The target is a TF-B3 domain-containing protein from Crotalaria pallida, possibly a single domain of it.

Target sequence: MAVNHATKAPRALGELIVVYDASKDHFDVDEEFLKKHHTSLGVNWNIYTSEGTRYKFYFSQGFVTITGKVLGGWKHFCEEKNINDGDKVVFQYLGFSKFNYIPAEPNQNGAKMRQNEE

Starting minibinder sequence: SEELKKLLKEIIDLQKEQKELIEFIRKEGKADEFMKSFGLTEEQMKKFVSNIKEFIENPPDLEEGEKKLVIKHTKKNIGKQREFREKIKKERQ

Here is the predicted structure of the unmutated complex.
């Protein structure tokens, strides 16, 4: 029953930013993120969206230094969310393999705004 | 399908092999050397074993291409573990 009357900031423990590479079905997890959070990360990651849907990623911990990969669920997520090749995708880490997906603001507005202002 | 069941079985067998290789290394008293060689802390090593167990007991629902990717990456890891085991065997002959 926490009431954050002073702020509306989510209680994120960190951020994971991934650039979608459409030629791959997987991504390498940022090493600095893993250094901070690896002990609370399991094999099944839960990705929550503002619409209330839940996606699952399969995380495979690496065997050389602090590394790891998401080997499952990523491509499907990107397709479902219409993520384009090269787009940055932002996840807020909530702990215990739980993440909030943070949708990008519409970037086409920059180009459209210039056209519409003419 | 029969292909998906075959791929899943292969993944499970590889995960079991990983666990057995790690247990061999620990049993031979080489766990610290092993972790140092790969830049792993004891905490990461314990987590790695725990994650293998979780996968075996509750395999994630993976598509065919994802299963093949898991097989590819797991084989790379096992190769490194097998090399370390062979090093131990040569030292103890």
């Amino acid at each position: 029953m926490a009431v954050n009357h002073a702020t509306k900031a989510p209680r994120a423990l960190g951020e994971l930013i991934v650039v979608y590479d459409a030629s791959k079905d997987h991504f390498d997890v940022d090493e600095e993120f893993l250094k901070k959070h690896h002990t609370s990360l399991g094999v099944n990651w839960n990705i929550y969206t503002s619409e209330g849907t839940r996606y699952k990623f399969y995380f495979s911990q690496g065997f050389v230094t602090i590394t790891g990969k998401v080997l499952g669920g990523w491509k499907h997520f990107c397709e479902e969310k219409n993520i384009n090749d090269g787009d940055k995708v932002v996840f807020q880490y909530l702990g215990f393999s739980k993440f909030n997906y943070i949708p990008a603001e519409p970037n086409q507005n920059g180009a459209k705004m210039r056209q519409n202002e003419e | 399908s029969e292909e998906l069941k075959k791929l899943l079985k292969e993944i499970i067998d590889l995960q079991k092999e990983q666990k057995e290789l790690i247990e061999f290394i620990r049993k031979e008293g080489k766990a610290d050397e092993f972790m140092k060689s790969f830049g792993l802390t004891e905490e990461q090593m314990k987590k790695f074993v725990s994650n293998i167990k979780e996968f075996i007991e509750n395999p994630p629902d993976l598509e065919e291409g994802e299963k093949k990717l898991v097989i590819k990456h797991t084989k790379k890891n096992i190769g490194k573990q097998r090399e370390f085991r062979e090093k131990i065997k040569k030292e103890r002959q």

Every structure and binding outcome here is a computed prediction, and none has been measured in an assay.

Step 1 sets Q44->D + E54->D against the starting design, and the predicted advantage goes to the starting design by a wide margin. In the binder's third helix, Q44 lies against target H38 and I66 and makes a backbone hydrogen bond with target Q61, while E54 rests on target V43 and hydrogen-bonds to target N44. The variant cannot be placed reliably on the target. The shorter aspartates may fall short of these partners, though neither mutation can be blamed alone.

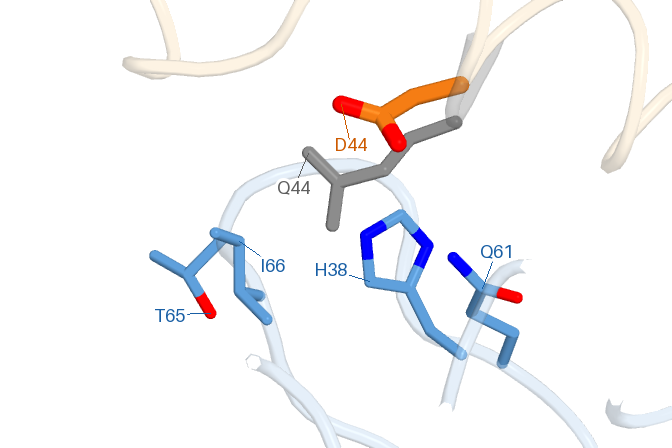
Q44->D beside target H38, Q61, T65 and I66, with the old side chain in gray, the new one in orange and target residues in blue. Each close-up shows one of several predicted models, with close polar atoms joined by dashes; the text follows the consensus of the predictions, so the two can differ.

Step 2 tries E66->L on the target: a probable impairment, and a large one. E66, in the binder's fourth helix, sits against target G72 and hydrogen-bonds to the backbone of target G73. Leucine cannot make that side-chain bond, and no dependable binding arrangement emerges.

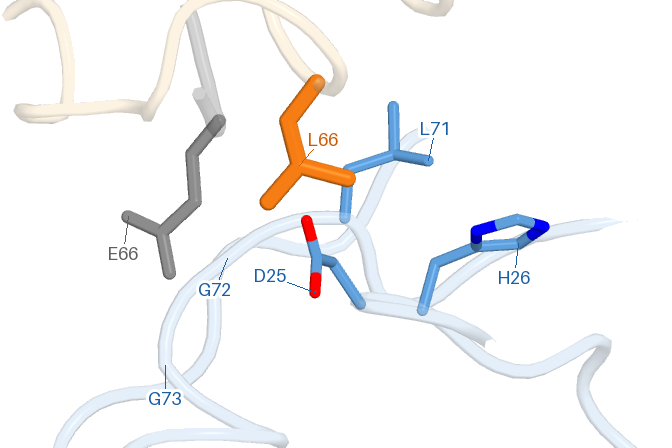
E66->L with target D25, H26, L71, G72 and G73.

In step 3, it would seem that E66->N leaves predicted affinity far lower. Again the position of the binder is uncertain. Asparagine can form hydrogen bonds but is shorter and uncharged, so polarity alone appears insufficient beside the backbone of target G73.

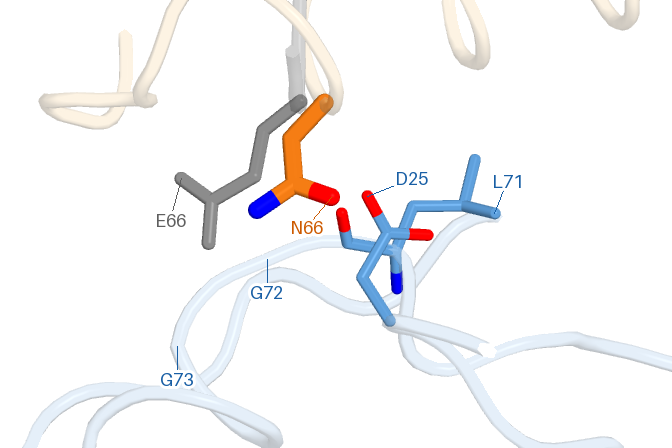
E66->N near target D25, L71, G72 and G73.

Step 4, variant L69->I + V70->L, shows essentially no change in predicted affinity. Both fourth-helix positions keep their partners, 69 against target H26 and L71 and 70 against target Y58 and L71. Binder H73 and N77 pick up target S60 and G62 respectively, while binder Q44 leaves target I66 and binder E66 loses its hold on target G72 and G73. These shifts may offset one another. The starting design remains the running best.

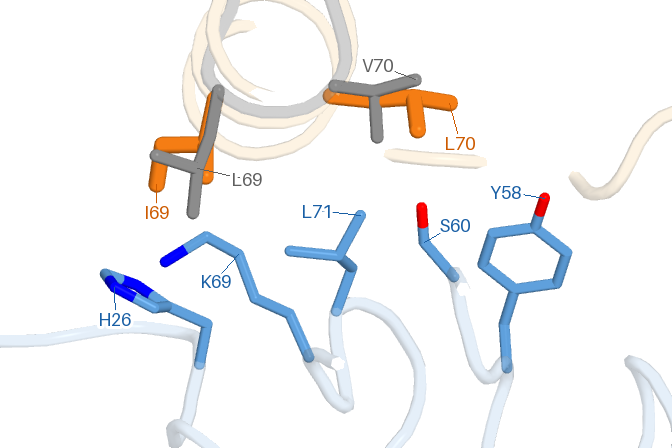
L69->I + V70->L with target H26, Y58, S60, K69 and L71, the old binder superimposed on the new pose.

Step 5 compares E66->D with the running best, and the predicted advantage is with the running best. Aspartate keeps both the contact with target G72 and the hydrogen bond to the backbone of target G73, so the contacts do not explain the drop. It is milder than with leucine or asparagine, which suggests that the carboxylate matters most and that glutamate's extra length positions it better.

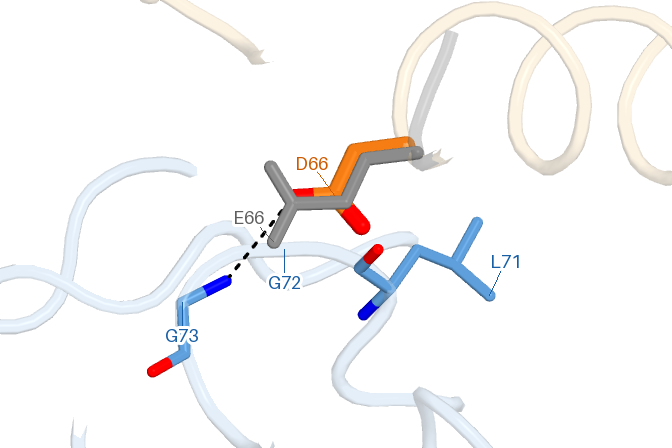
E66->D beside target L71, G72 and G73.

Step 6 puts Q81->F on the target, a probable impairment. Q81, farther along the binder's fourth helix, touches target F63, a loop residue also surrounded by binder I22, F34, F38, F48 and N77. The new ring meets target F63 too, but binder F38 loses contact with target V64. A rigid aromatic group may be hard to fit into this crowded spot.

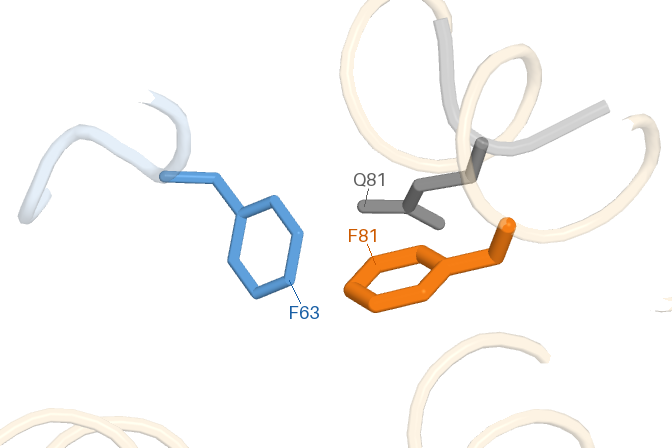
Q81->F next to target F63.

In step 7, Q81->L appears to leave affinity for the target lower, by prediction. Leucine still reaches target F63, while binder Q44 parts from target I66 and binder L69 from target L71. A branched side chain here may shift how the binder sits, and the added hydrophobicity brings no evident return.

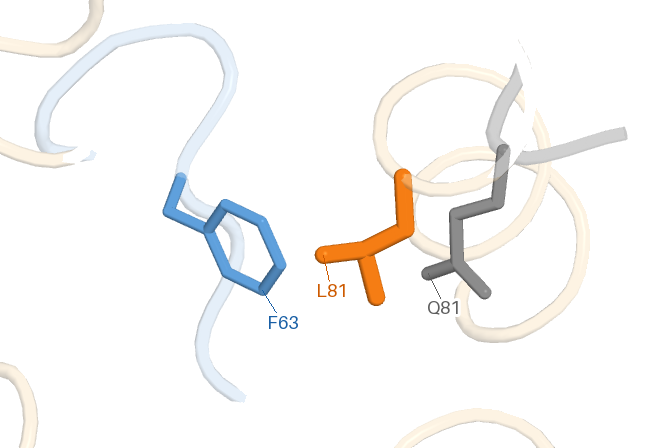
Q81->L next to target F63.

Step 8, variant Q81->I, comes out as a loss in predicted affinity. Isoleucine keeps the contact with target F63 and nothing else changes, so the contacts offer no explanation. Its branch next to the backbone may suit this helical position less well than glutamine's flexible chain.

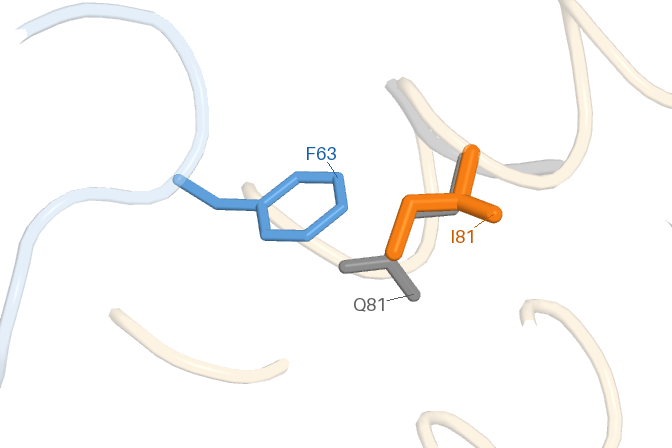
Q81->I next to target F63.

Step 9 weighs L69->F against the running best, which holds a large predicted advantage. Phenylalanine retains leucine's contacts with target H26 and L71 and adds target K69, but binder F38 comes away from target V64. Since isoleucine is tolerated here alongside V70->L, the ring may simply be too bulky. Touching more of the target does not by itself make a better design.

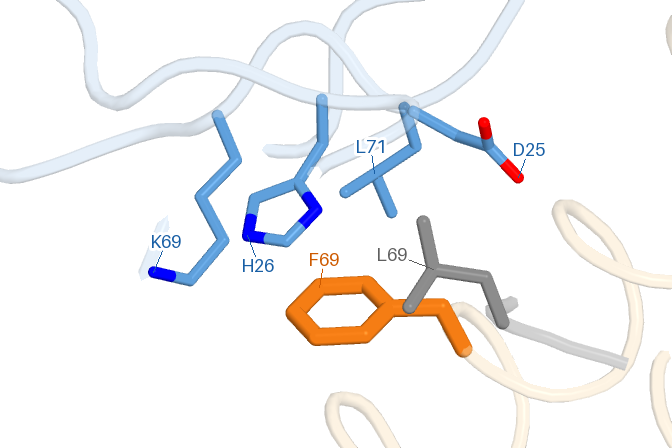
L69->F among target D25, H26, K69 and L71.

Step 10 tests K47->E on the target: probably a severe impairment. K47, in the binder's third helix, hydrogen-bonds to the backbone of target L41. Glutamate instead hydrogen-bonds to target H38 and lies against target H38 and T39. Binder F48 gains a backbone hydrogen bond with target Q61, and binder F38 loses target V64. A carboxylate cannot replace lysine as a donor to a backbone carbonyl, and the reversed charge may be poorly suited to this site.

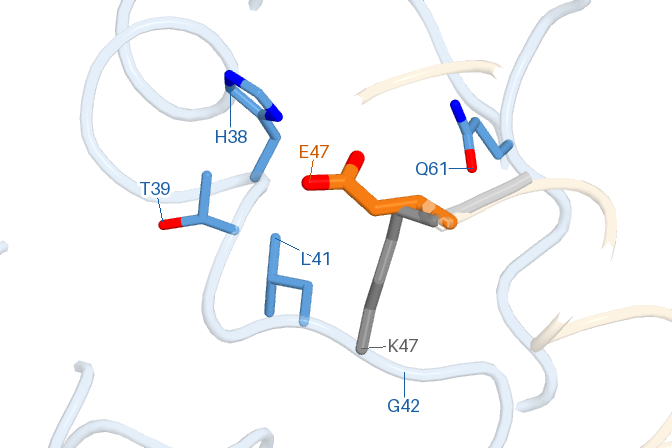
K47->E with target H38, T39, L41, G42 and Q61.

In step 11, it would seem that G65->N + V70->S leaves predicted affinity higher. Binder G65 has no lasting contact with the target, whereas asparagine just brushes target D25. At 70, serine gives up valine's contact with target L71 but stays against target Y58 and adds a hydrogen bond to it. Binder H73 also reaches target S60. The new polar contacts could help, as could replacing a flexible glycine within a helix, but the credit cannot be divided. Both mutations enter the running best.

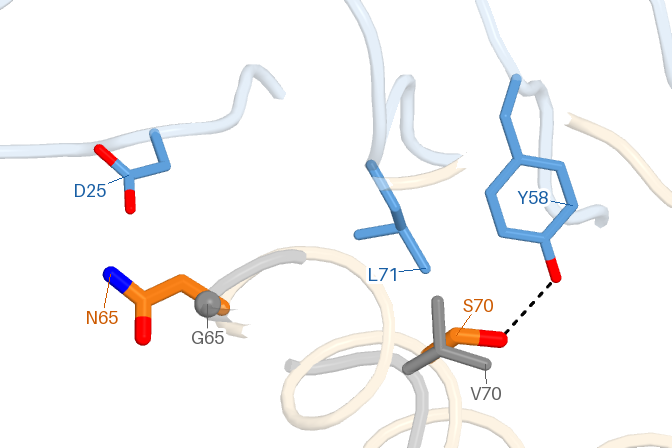
G65->N + V70->S with target D25, Y58 and L71.

Step 12, variant S70->W, registers a gain in predicted affinity. Serine's hydrogen bond to target Y58 goes, and the indole spreads across target V43, Y58, F59, S60 and L71. Binder E54 gains a hydrogen bond to the backbone of target N44, while binder K47 loses its bond to target L41 and binder F55 leaves target Y58. Covering this broad, largely nonpolar strand surface plausibly outweighs those losses. W70 joins N65 in the running best.

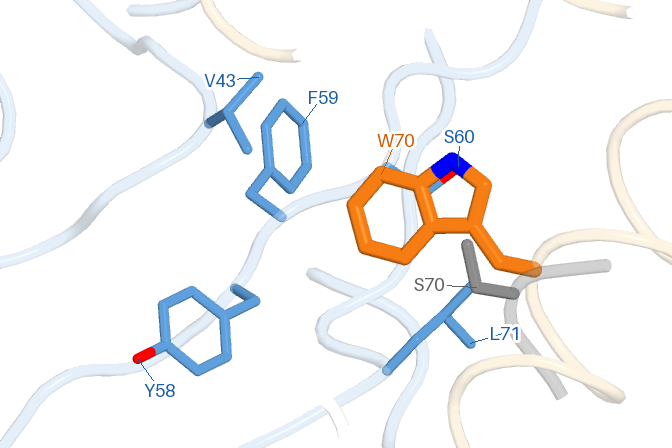
S70->W against target V43, Y58, F59, S60 and L71.

Step 13 matches Q81->M with the running best, and the prediction is a tie. Methionine touches target F63 as glutamine does. Binder F38 and K80 gain contact with that ring, and binder I22 loses it. Although the background now differs from that of steps 6 to 8, the pattern suggests that position 81 prefers a slender, flexible chain and gains nothing from hydrophobicity alone. Q81 stays.

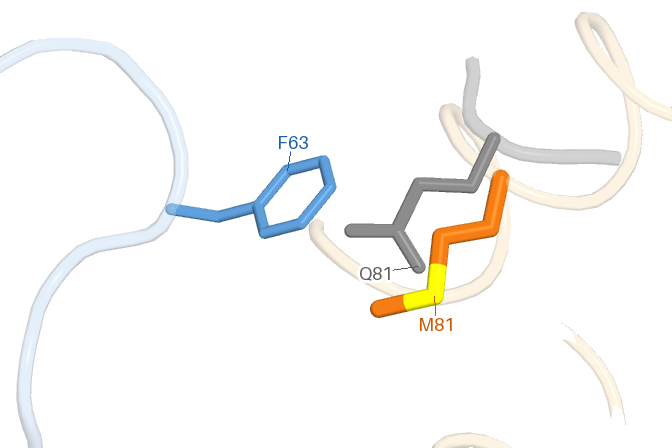
Q81->M next to target F63.

Step 14 brings E43->Y + D61->R to the target, a probable impairment. Binder position 43, in the third helix, touches target T39 with either side chain, and binder position 61, in the following loop, only grazes target Y58 before and after. Binder E54 loses target G42 and binder P60 loses target V43. The larger side chains find no new partners and remove negative charge, but which mutation does the harm is unresolved.

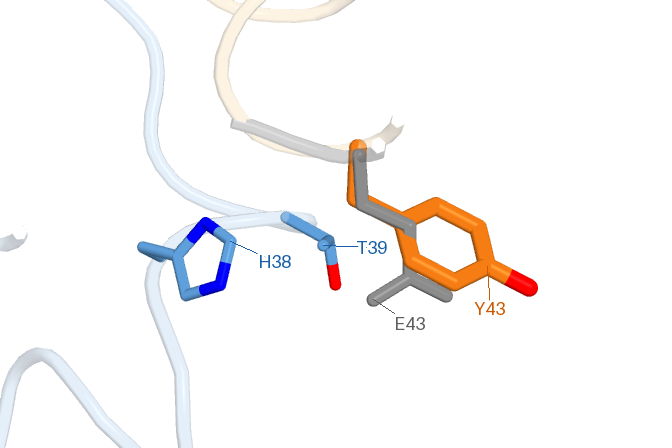
E43->Y near target H38 and T39.

In step 15, E66->K looks to leave predicted affinity much lower. Glutamate's contacts with target G72 and G73 give way to a complex too uncertain to interpret. The likely reason is that lysine's positive amine cannot accept a hydrogen bond from the target backbone as a carboxylate can.

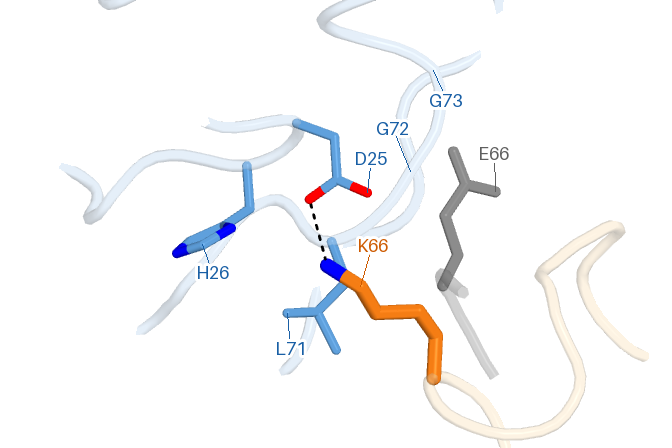
E66->K with target D25, H26, L71, G72 and G73.

Step 16, variant W70->Y, gives a loss in predicted affinity. Tyrosine keeps contact with target Y58, S60 and L71 and hydrogen-bonds to the backbone of target Y58 and F59, but it no longer lies against target V43 or F59. Binder M45 gains target F63, while binder E54 loses target G42 and its bond to the backbone of target N44. Tryptophan's wider coverage appears to be worth more than tyrosine's hydrogen bonds.

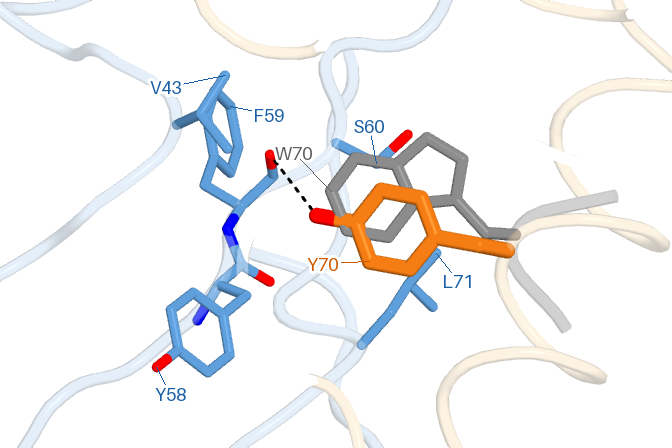
W70->Y against target V43, Y58, F59, S60 and L71.

Step 17 compares N77->M with the running best, and the predicted advantage goes to the variant. N77, in the binder's fourth helix, touches only target F63. Methionine lies against both target G62 and F63, and binder F38 gains contact with F63 as well. A longer, pliable nonpolar chain probably fits around this loop better than a short amide does. M77 is carried forward.

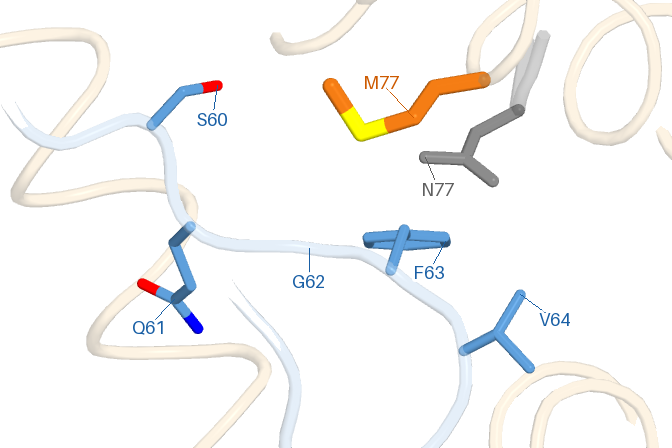
N77->M along target S60, Q61, G62, F63 and V64.

Step 18 tries E66->R on the target: a probable impairment, and a heavy one. Arginine abandons target G72 and G73 for a salt bridge with target D25. Far from the mutation, binder F38 loses target F63 and its backbone hydrogen bond with target T65, and binder Q44 loses its backbone bond with target Q61. The salt bridge seems a poor trade for the carboxylate, which may help hold the whole binder in position.

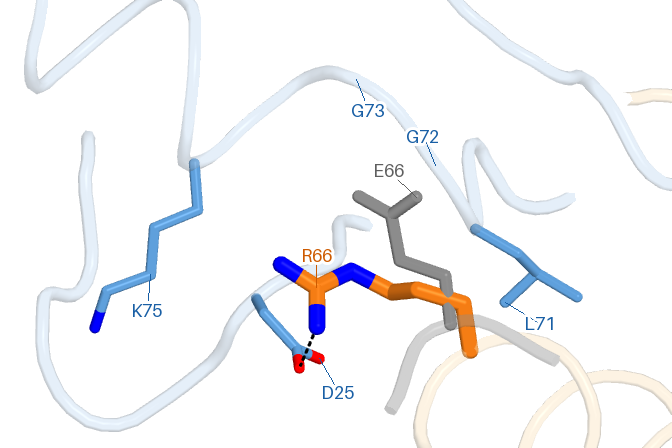
E66->R with target D25, L71, G72, G73 and K75.

In step 19, it would seem that F38->Q leaves predicted affinity far lower. F38, in the binder's second helix, presses against target F63 and makes a backbone-to-backbone hydrogen bond with target T65. Glutamine only skims target F63 and V64, and that bond disappears, as does the one from binder Q44 to the backbone of target T65. Binder M45 gains target F63, apparently to little effect. The ring probably both covers F63 and holds the neighboring backbones together.

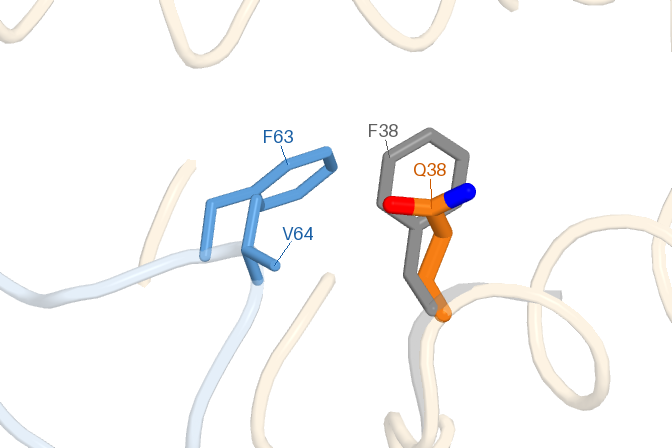
F38->Q beside target F63 and V64.

The best design overall is the one from step 17, which differs from the start by G65->N + V70->W + N77->M. It is predicted to bind far better than the starting design, and its modelled interface is confident.

Final sequence: SEELKKLLKEIIDLQKEQKELIEFIRKEGKADEFMKSFGLTEEQMKKFVSNIKEFIENPPDLEENEKKLWIKHTKKMIGKQREFREKIKKERQ

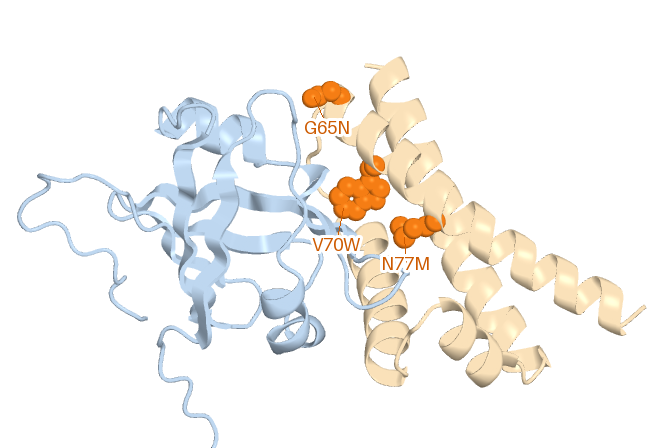
The final complex, with the target in pale blue, the binder in pale orange and the side chains that differ from the start as orange spheres.

The predictions favor a binder that encloses target F63 and covers the strand surface around target Y58. At F63, they favor phenylalanine at binder 38 and methionine at 77, with I22, F34, L40 and F48 completing the modelled pocket, although those positions are untested. Binder 81 does best with glutamine or methionine, and worse with aromatic or branched side chains. On the strands, tryptophan at binder 70 is preferred to serine or tyrosine. Beside it, binder 69 suits a medium aliphatic side chain against target H26 and L71, and phenylalanine fares badly.

Among the polar positions, the clearest predicted requirement is glutamate at binder 66, facing the backbone of target G73. Aspartate costs some predicted affinity, and leucine, asparagine, lysine and arginine cost far more. Asparagine at binder 65 hydrogen-bonds to target D25 in the final model, though its benefit is never isolated. In the third helix, the predictions favor keeping lysine at 47 over glutamate, and keeping Q44 and E54 over a pair of aspartates. They also disfavor the combination of tyrosine at binder 43 and arginine at 61. An added hydrogen bond or salt bridge is a poor guide here when it comes at the expense of the fit around target F63, the coverage by binder W70 or the carboxylate of binder E66.